Biochemist: What is the starting design, and how does it sit on its target? These are the sequences.

The target, thioredoxin: MSIVKVFDSNFDSEVIKSNKIVLVDFGAPWCGPCRMIAPIIGEIAEEYKHVIKVVKVNTDSNADVAAEYNIRSIPTLMIFKKGVQVDSVVGAVPRSTLLNTLSKYI

The 87-residue minibinder: GKLEEIKKVLKKELEKLIKEKGLKPLSDKEYNDIVEWFNYFQEKGYPEEEAKELLQYAITPYIPKEITKKEIDKIYNALLKKYKKLQ

Folding the sequences together gives this model.
């Protein structure tokens, strides 16, 4: 199952109104650290597909959402539960660190 | 275990660099994160030059701006040497 690309126009429907825990990957294609974590994010998306929804937001082309959530550096991973941001992880953290954070909400 | 042995080498290399540059010591967690990334790059078979670039990304949050490509290469080569001995 693929990671859903999300934009300013559909962030509300895809993330805020989702029934699932949503992991939002804020990043950009030019960002080395963002490319570094992409495989980890993909593995988690497949492994936890029945429990979490994983989406990707390109901050270069979706400035409104990036500004709303005060994205000051990329990658930034945010966890949404019932439409509310409950946690975030800044930087290219390894799998174990990301899973430890996610486990608090699953 | 393998990751602890690699971590010992990483600590040896980074503690020297941190002292030379007058920087704050890294936590055990931060060392664990870097070692986990290094092991990941090897296990997935990343080409050497790409793995070095990615290792720099893993270290830079803790030693920003002051770590050079030569310093990364030295750290990487030391880790790789230990990694290969443990295979």
């Amino acid at each position: 199952m693929s990671i859903v690309k999300v934009f300013d126009s559909n962030f509300d429907s895809e993330v805020i109104k989702s029934n699932k825990i949503v992991l939002v990957d804020f990043g950009a294609p030019w960002c080395g650290p963002c490319r570094m974590i992409a495989p980890i994010i993909g593995e988690i998306a497949e492994e936890y597909k029945h429990v979490i929804k994983v989406v990707k937001v390109n901050t270069d082309s979706n400035a409104d959402v990036a500004a709303e959530y005060n994205i000051r550096s990329i990658p930034t991973l945010m966890i949404f539960k019932k439409g509310v941001q409950v946690d975030s992880v800044v930087g290219a953290v390894p799998r174990s660190t990301l899973l430890n954070t996610l486990s608090k909400y699953i | 275990g393998k990751l602890e042995e690699i971590k010992k080498v990483l600590k040896k290399e980074l503690e020297k660099l941190i002292k030379e540059k007058g920087l704050k010591p890294l936590s055990d967690k931060e060392y664990n994160d870097i070692v986990e990334w290094f092991n990941y790059f090897q296990e997935k078979g990343y080409p050497e030059e790409e793995a070095k670039e990615l290792l720099q990304y893993a270290i830079t949050p803790y030693i920003p701006k002051e770590i050079t490509k030569k310093e990364i290469d030295k750290i990487y080569n030391a880790l790789l040497k230990k990694y290969k001995k443990l295979q």

Structural biologist: It docks through helices 2 and 3. Binder W37 lies against target M36, I37, I40, A92, V93 and P94, while binder F41, L54 and Y57 gather around target M36. Polar side chains reach target E43, S96 and T97. Every structure and binding effect here is computed, not measured.

Biochemist: So if I introduce N32D and F41L into the binder, does binding go down?

Structural biologist: Yes, predicted binding drops sharply. The variant has no reliable placement. Binder N32 has no stable target contact, whereas F41 touches target M36. Leucine may cover that methionine less well than an aromatic ring, but this step cannot separate the swaps.

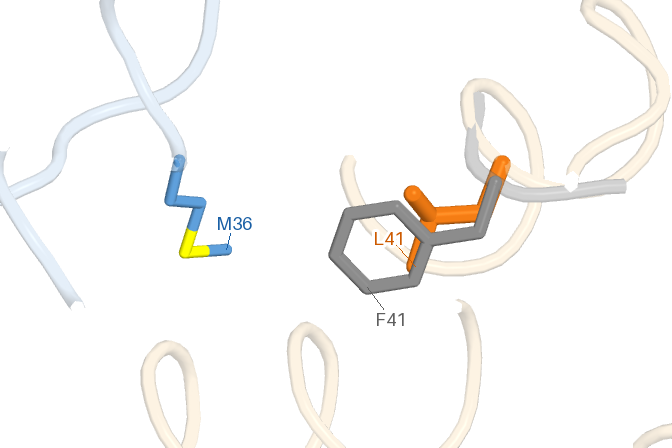
F41L beside target M36, with the old side chain gray, the new one orange and the target blue. These views use one predicted model apiece and draw its polar contacts as dashes; the text goes by what most predictions agree on, which may be fewer bonds.

Biochemist: Is the K29Y, W37I variant going to bind worse?

Structural biologist: Yes, far worse in the prediction, with its docking uncertain. Binder K29 normally hydrogen-bonds to target T97, and W37 both covers the hydrophobic patch and hydrogen-bonds to the backbone of target A92. Isoleucine is smaller, and its side chain cannot make that bond.

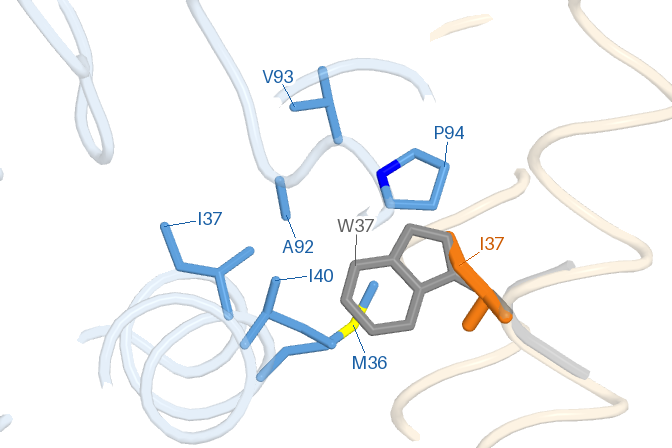
W37I, overlaid on the earlier pose, with target M36, I37, I40 and A92 to P94.

Biochemist: True or false: D33E with K44G binds less tightly than the current lead, still our starting design.

Structural biologist: True, much less tightly by prediction, and no clear pose emerges. Binder D33 rests on target P94 and hydrogen-bonds to T97, a fit that longer glutamate may spoil. Glycine removes the salt bridge from binder K44 to target E43 and could also loosen helix 2.

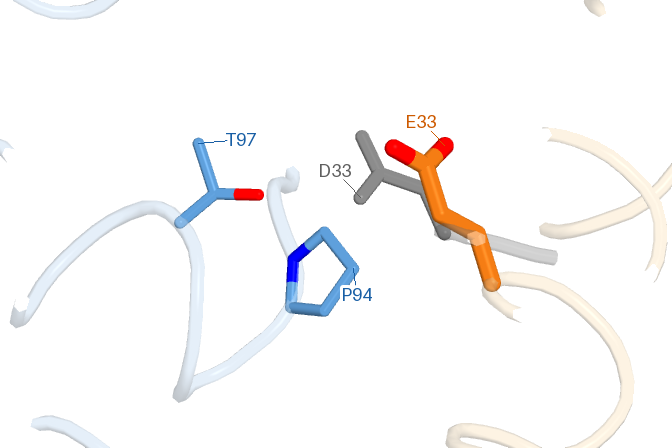
D33E beside target P94 and T97.

Biochemist: If I introduce K70E, does binding go down?

Structural biologist: No, predicted binding goes up, and this becomes the current lead. Binder position 70 is on helix 4, where neither lysine nor glutamate keeps in contact with the target. The swap reverses a charge, but the contacts don't explain the gain.

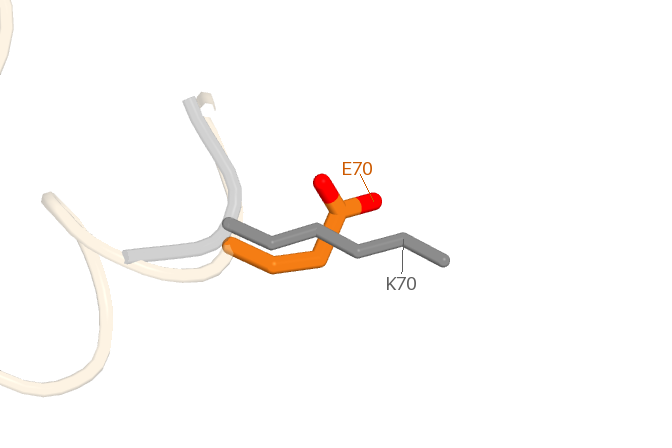
K70E, with no target residue near enough to draw.

Biochemist: Will adding D33E and Y57S make it bind worse?

Structural biologist: Yes, the computed result is far worse, with no dependable docking. Binder Y57 lies across target G32, P33 and M36, a surface serine is probably too small to cover. D33E may also disturb the bond to target T97, so either swap could be responsible.

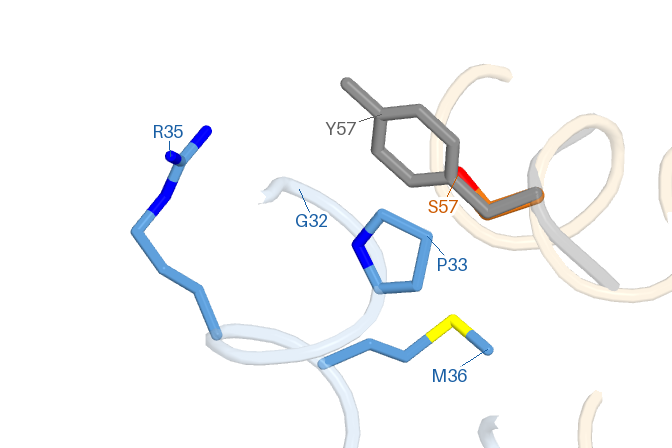
Y57S, overlaid on the earlier pose, with target G32, P33, R35 and M36.

Biochemist: True or false: Y62L binds less tightly than the current lead.

Structural biologist: True, and the predicted loss is large. Neither residue at this helix 3 position steadily touches the target, yet binder E36 stops nestling against target S96. The effect looks indirect; perhaps the tyrosine helps hold the binder's helices in position.

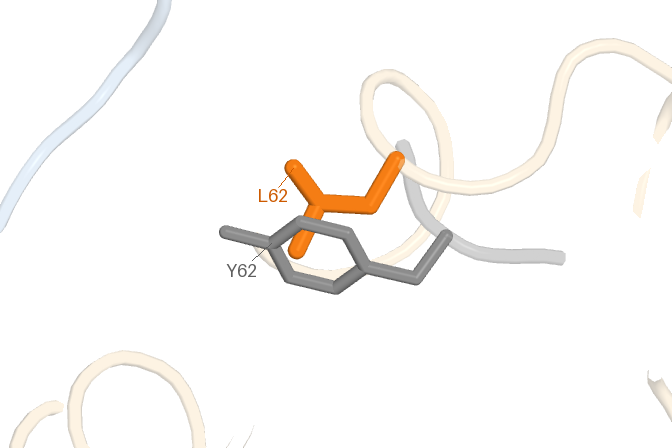
Y62L, with no target residue within drawing range.

Biochemist: And if I introduce P61S together with Y62L, does binding fall?

Structural biologist: Yes, it falls steeply in the model, and the pose becomes uncertain. Neither original binder residue has a lasting target contact. Y62L is already costly alone, so this says little about P61S.

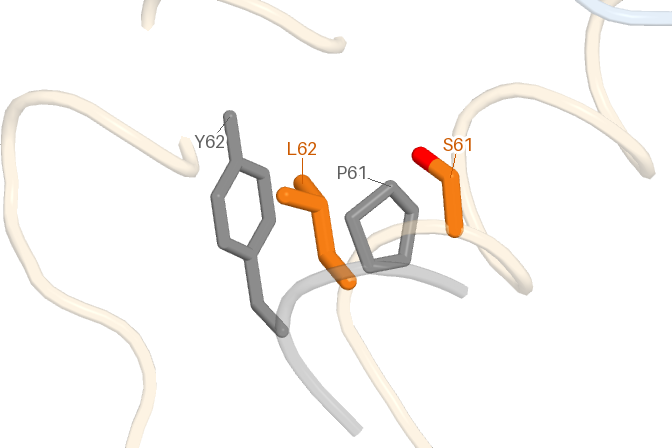
P61S and Y62L, with no target residue close enough to show.

Biochemist: Is E36K with Y57V going to bind worse?

Structural biologist: Yes, much worse by prediction, without a trustworthy pose. Binder E36 sits against target P94 and S96, hydrogen-bonding to the serine's backbone and side chain. Lysine's side chain cannot accept such bonds. Valine, meanwhile, lacks the broad ring that binder Y57 lays over target G32, P33 and M36. Both changes could matter.

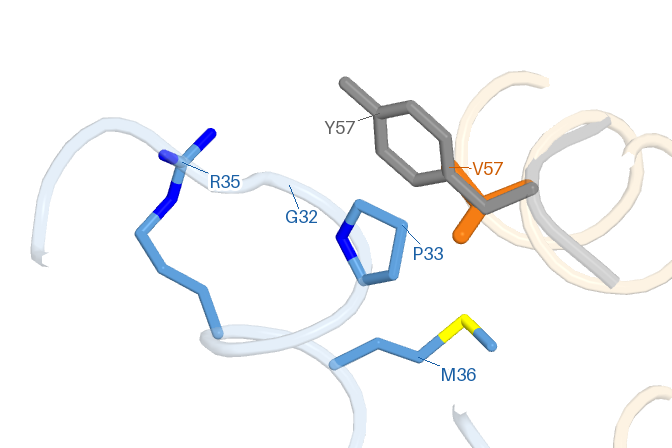
Y57V, overlaid on the earlier pose, with target G32, P33, R35 and M36.

Biochemist: True or false: K29L with W37L weakens binding relative to the current lead.

Structural biologist: True; modelled binding is far weaker, and the placement is unresolved. These leucines cannot replace the hydrogen bonds to target T97 and A92. Leucine keeps binder position 37 hydrophobic, but offers the patch less surface than tryptophan.

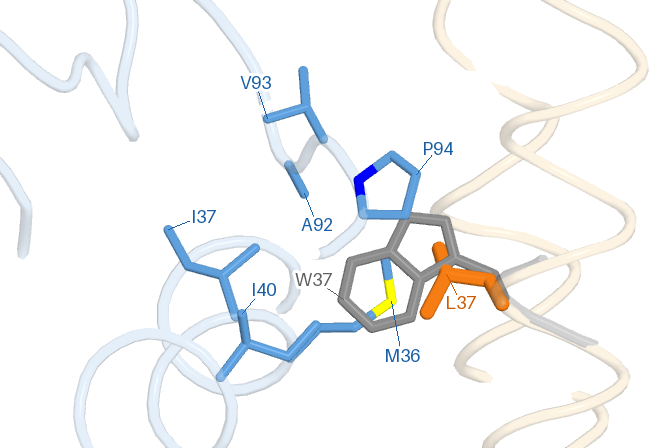
W37L, overlaid on the earlier pose, with target M36, I37, I40 and A92 to P94.

Biochemist: If I introduce W37E alone, does binding go down?

Structural biologist: Yes, predicted binding drops heavily, leaving no convincing pose. This step isolates binder W37. Glutamate would put a charge against nonpolar target residues such as I37, I40 and V93, where shedding its water is probably costly.

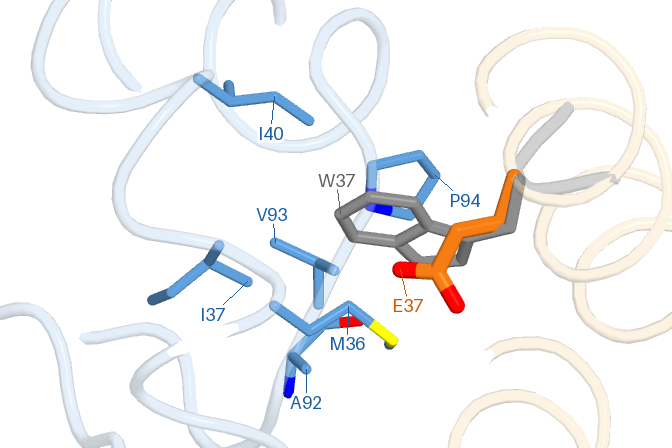
W37E, overlaid on the earlier pose, with target M36, I37, I40 and A92 to P94.

Biochemist: Will K29H with W37L bind worse?

Structural biologist: Yes, it is predicted to be far worse, again with uncertain docking. Histidine can hydrogen-bond, but is shorter than lysine and may miss target T97. It does not rescue a binder with leucine in place of W37.

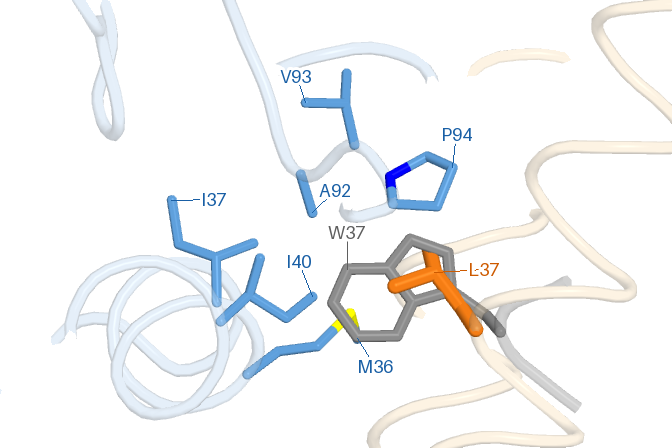
W37L with target M36, I37, I40 and A92 to P94.

Biochemist: True or false: W37Q with K44L binds less tightly than the current lead.

Structural biologist: True, by a wide computed margin, and no pose is well supported. Glutamine could donate a hydrogen bond as tryptophan does, but lacks its large nonpolar face. K44L also gives up the salt bridge to target E43.

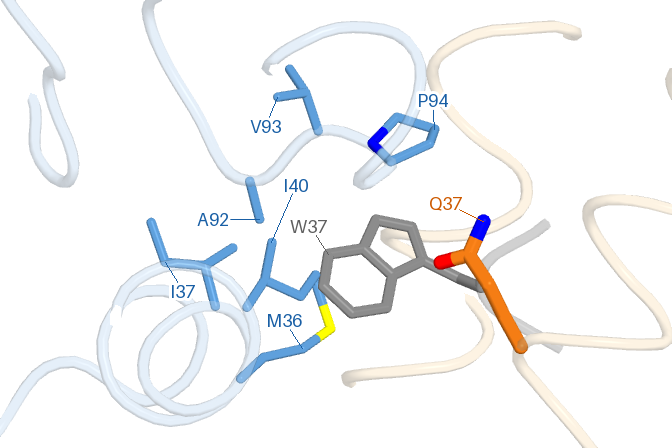
W37Q with target M36, I37, I40 and A92 to P94.

Biochemist: So if I introduce Y40I and Y57F, does binding drop?

Structural biologist: Yes, the predicted drop is large, and the binder has no settled placement. Binder Y40 leans on target I40 and hydrogen-bonds to target E43; isoleucine cannot supply that bond. Y57F keeps its ring and loses only the hydroxyl, which looks milder, though the paired swaps leave that unproven.

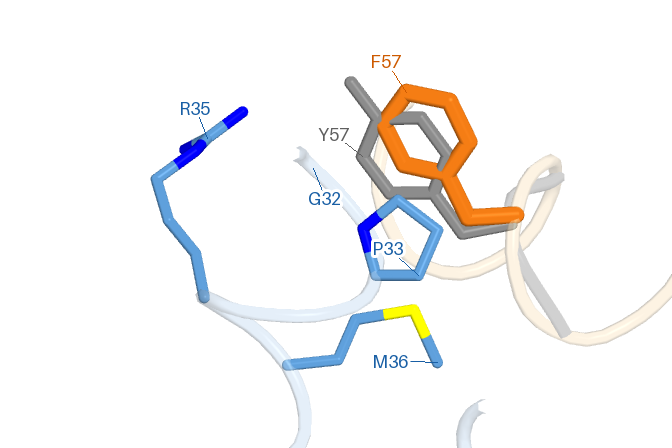
Y57F with target G32, P33, R35 and M36.

Biochemist: Is L54Y with P61S going to bind worse?

Structural biologist: No, far better by prediction, and both swaps join K70E in the current lead. Binder Y54 lies against target M36, as the leucine does before the swap, and S61 now just grazes target A92. Binder E53 also gains a salt bridge to target R35. Helix 3 may sit more favorably, but neither swap can take sole credit.

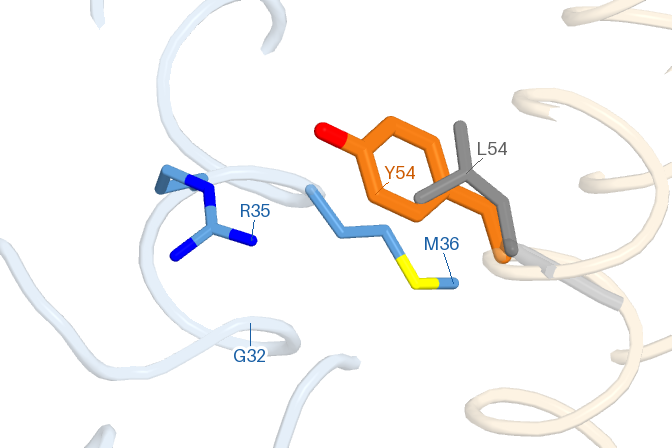
L54Y with target G32, R35 and M36.

Biochemist: True or false: Y54F binds less tightly than this new lead.

Structural biologist: True, much less tightly in the model, so Y54 stays. Phenylalanine still meets target M36 and also touches R35, so its contacts alone don't explain the loss. The only chemical difference is the hydroxyl, which suggests that this polar tip matters.

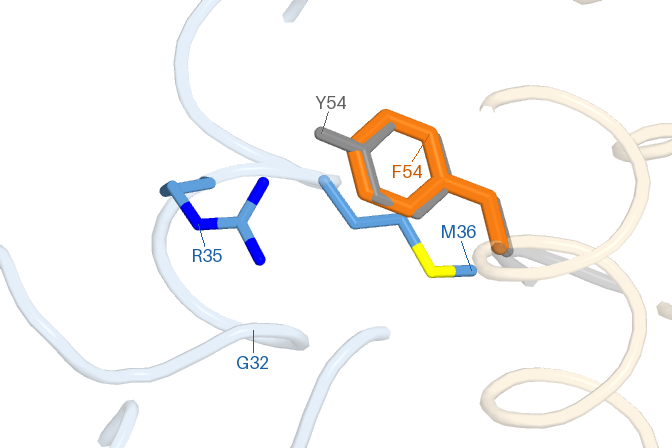
Y54F with target G32, R35 and M36.

Biochemist: If I introduce Y62L into the current lead, does binding go down?

Structural biologist: Yes, predicted binding drops, though less severely than in the earlier background. Again, neither side chain holds a target contact, which fits an indirect, supporting role for binder Y62.

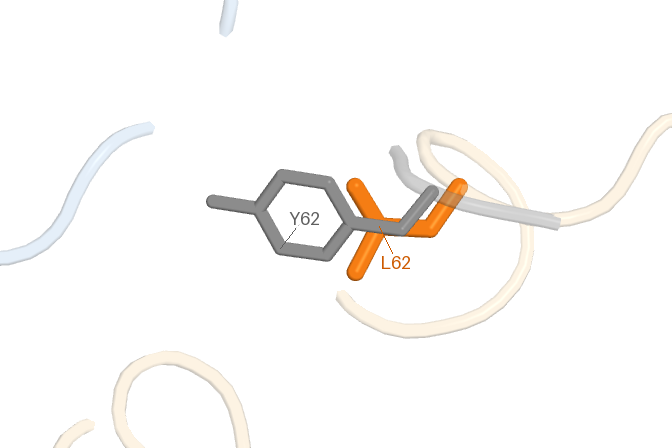
Y62L, with no target residue near enough to appear.

Biochemist: Which design comes out best overall?

Structural biologist: The one carrying L54Y, P61S and K70E. It is predicted to bind far better than the start, with a confidently modelled interface.

Its sequence: GKLEEIKKVLKKELEKLIKEKGLKPLSDKEYNDIVEWFNYFQEKGYPEEEAKEYLQYAITSYIPKEITKEEIDKIYNALLKKYKKLQ

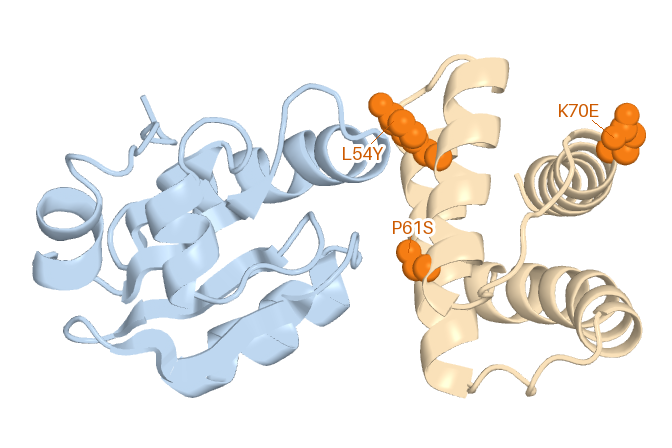
The final complex, with the target pale blue, the binder pale orange and the side chains changed by L54Y, P61S and K70E as orange spheres.

Biochemist: What does this target want from a binder?

Structural biologist: The predictions favor an aromatic center with a polar rim. At binder position 37, they favor tryptophan, covering the hydrophobic patch and bonding to the backbone of target A92. Binder F41, Y54 and Y57 surround target M36, with tyrosine clearly preferred over phenylalanine at 54. Binder Y40 offers a ring to target I40 and a hydrogen bond to target E43.

Around the rim, the favored design keeps binder K29 and D33 bonded to target T97, and binder E36 to target S96. Salt bridges pair binder K44 with target E43, and binder E53 with target R35. Most of these positions change only in paired swaps, and E53 never changes, so their individual importance is less certain.

Beyond the main interface, the predictions favor binder E70, Y62 and, alongside Y54, S61. They argue against shrinking the aromatic side chains, putting a charge at binder position 37, stripping the rim of its polar partners, or assuming that a residue is free to change because it doesn't touch the target.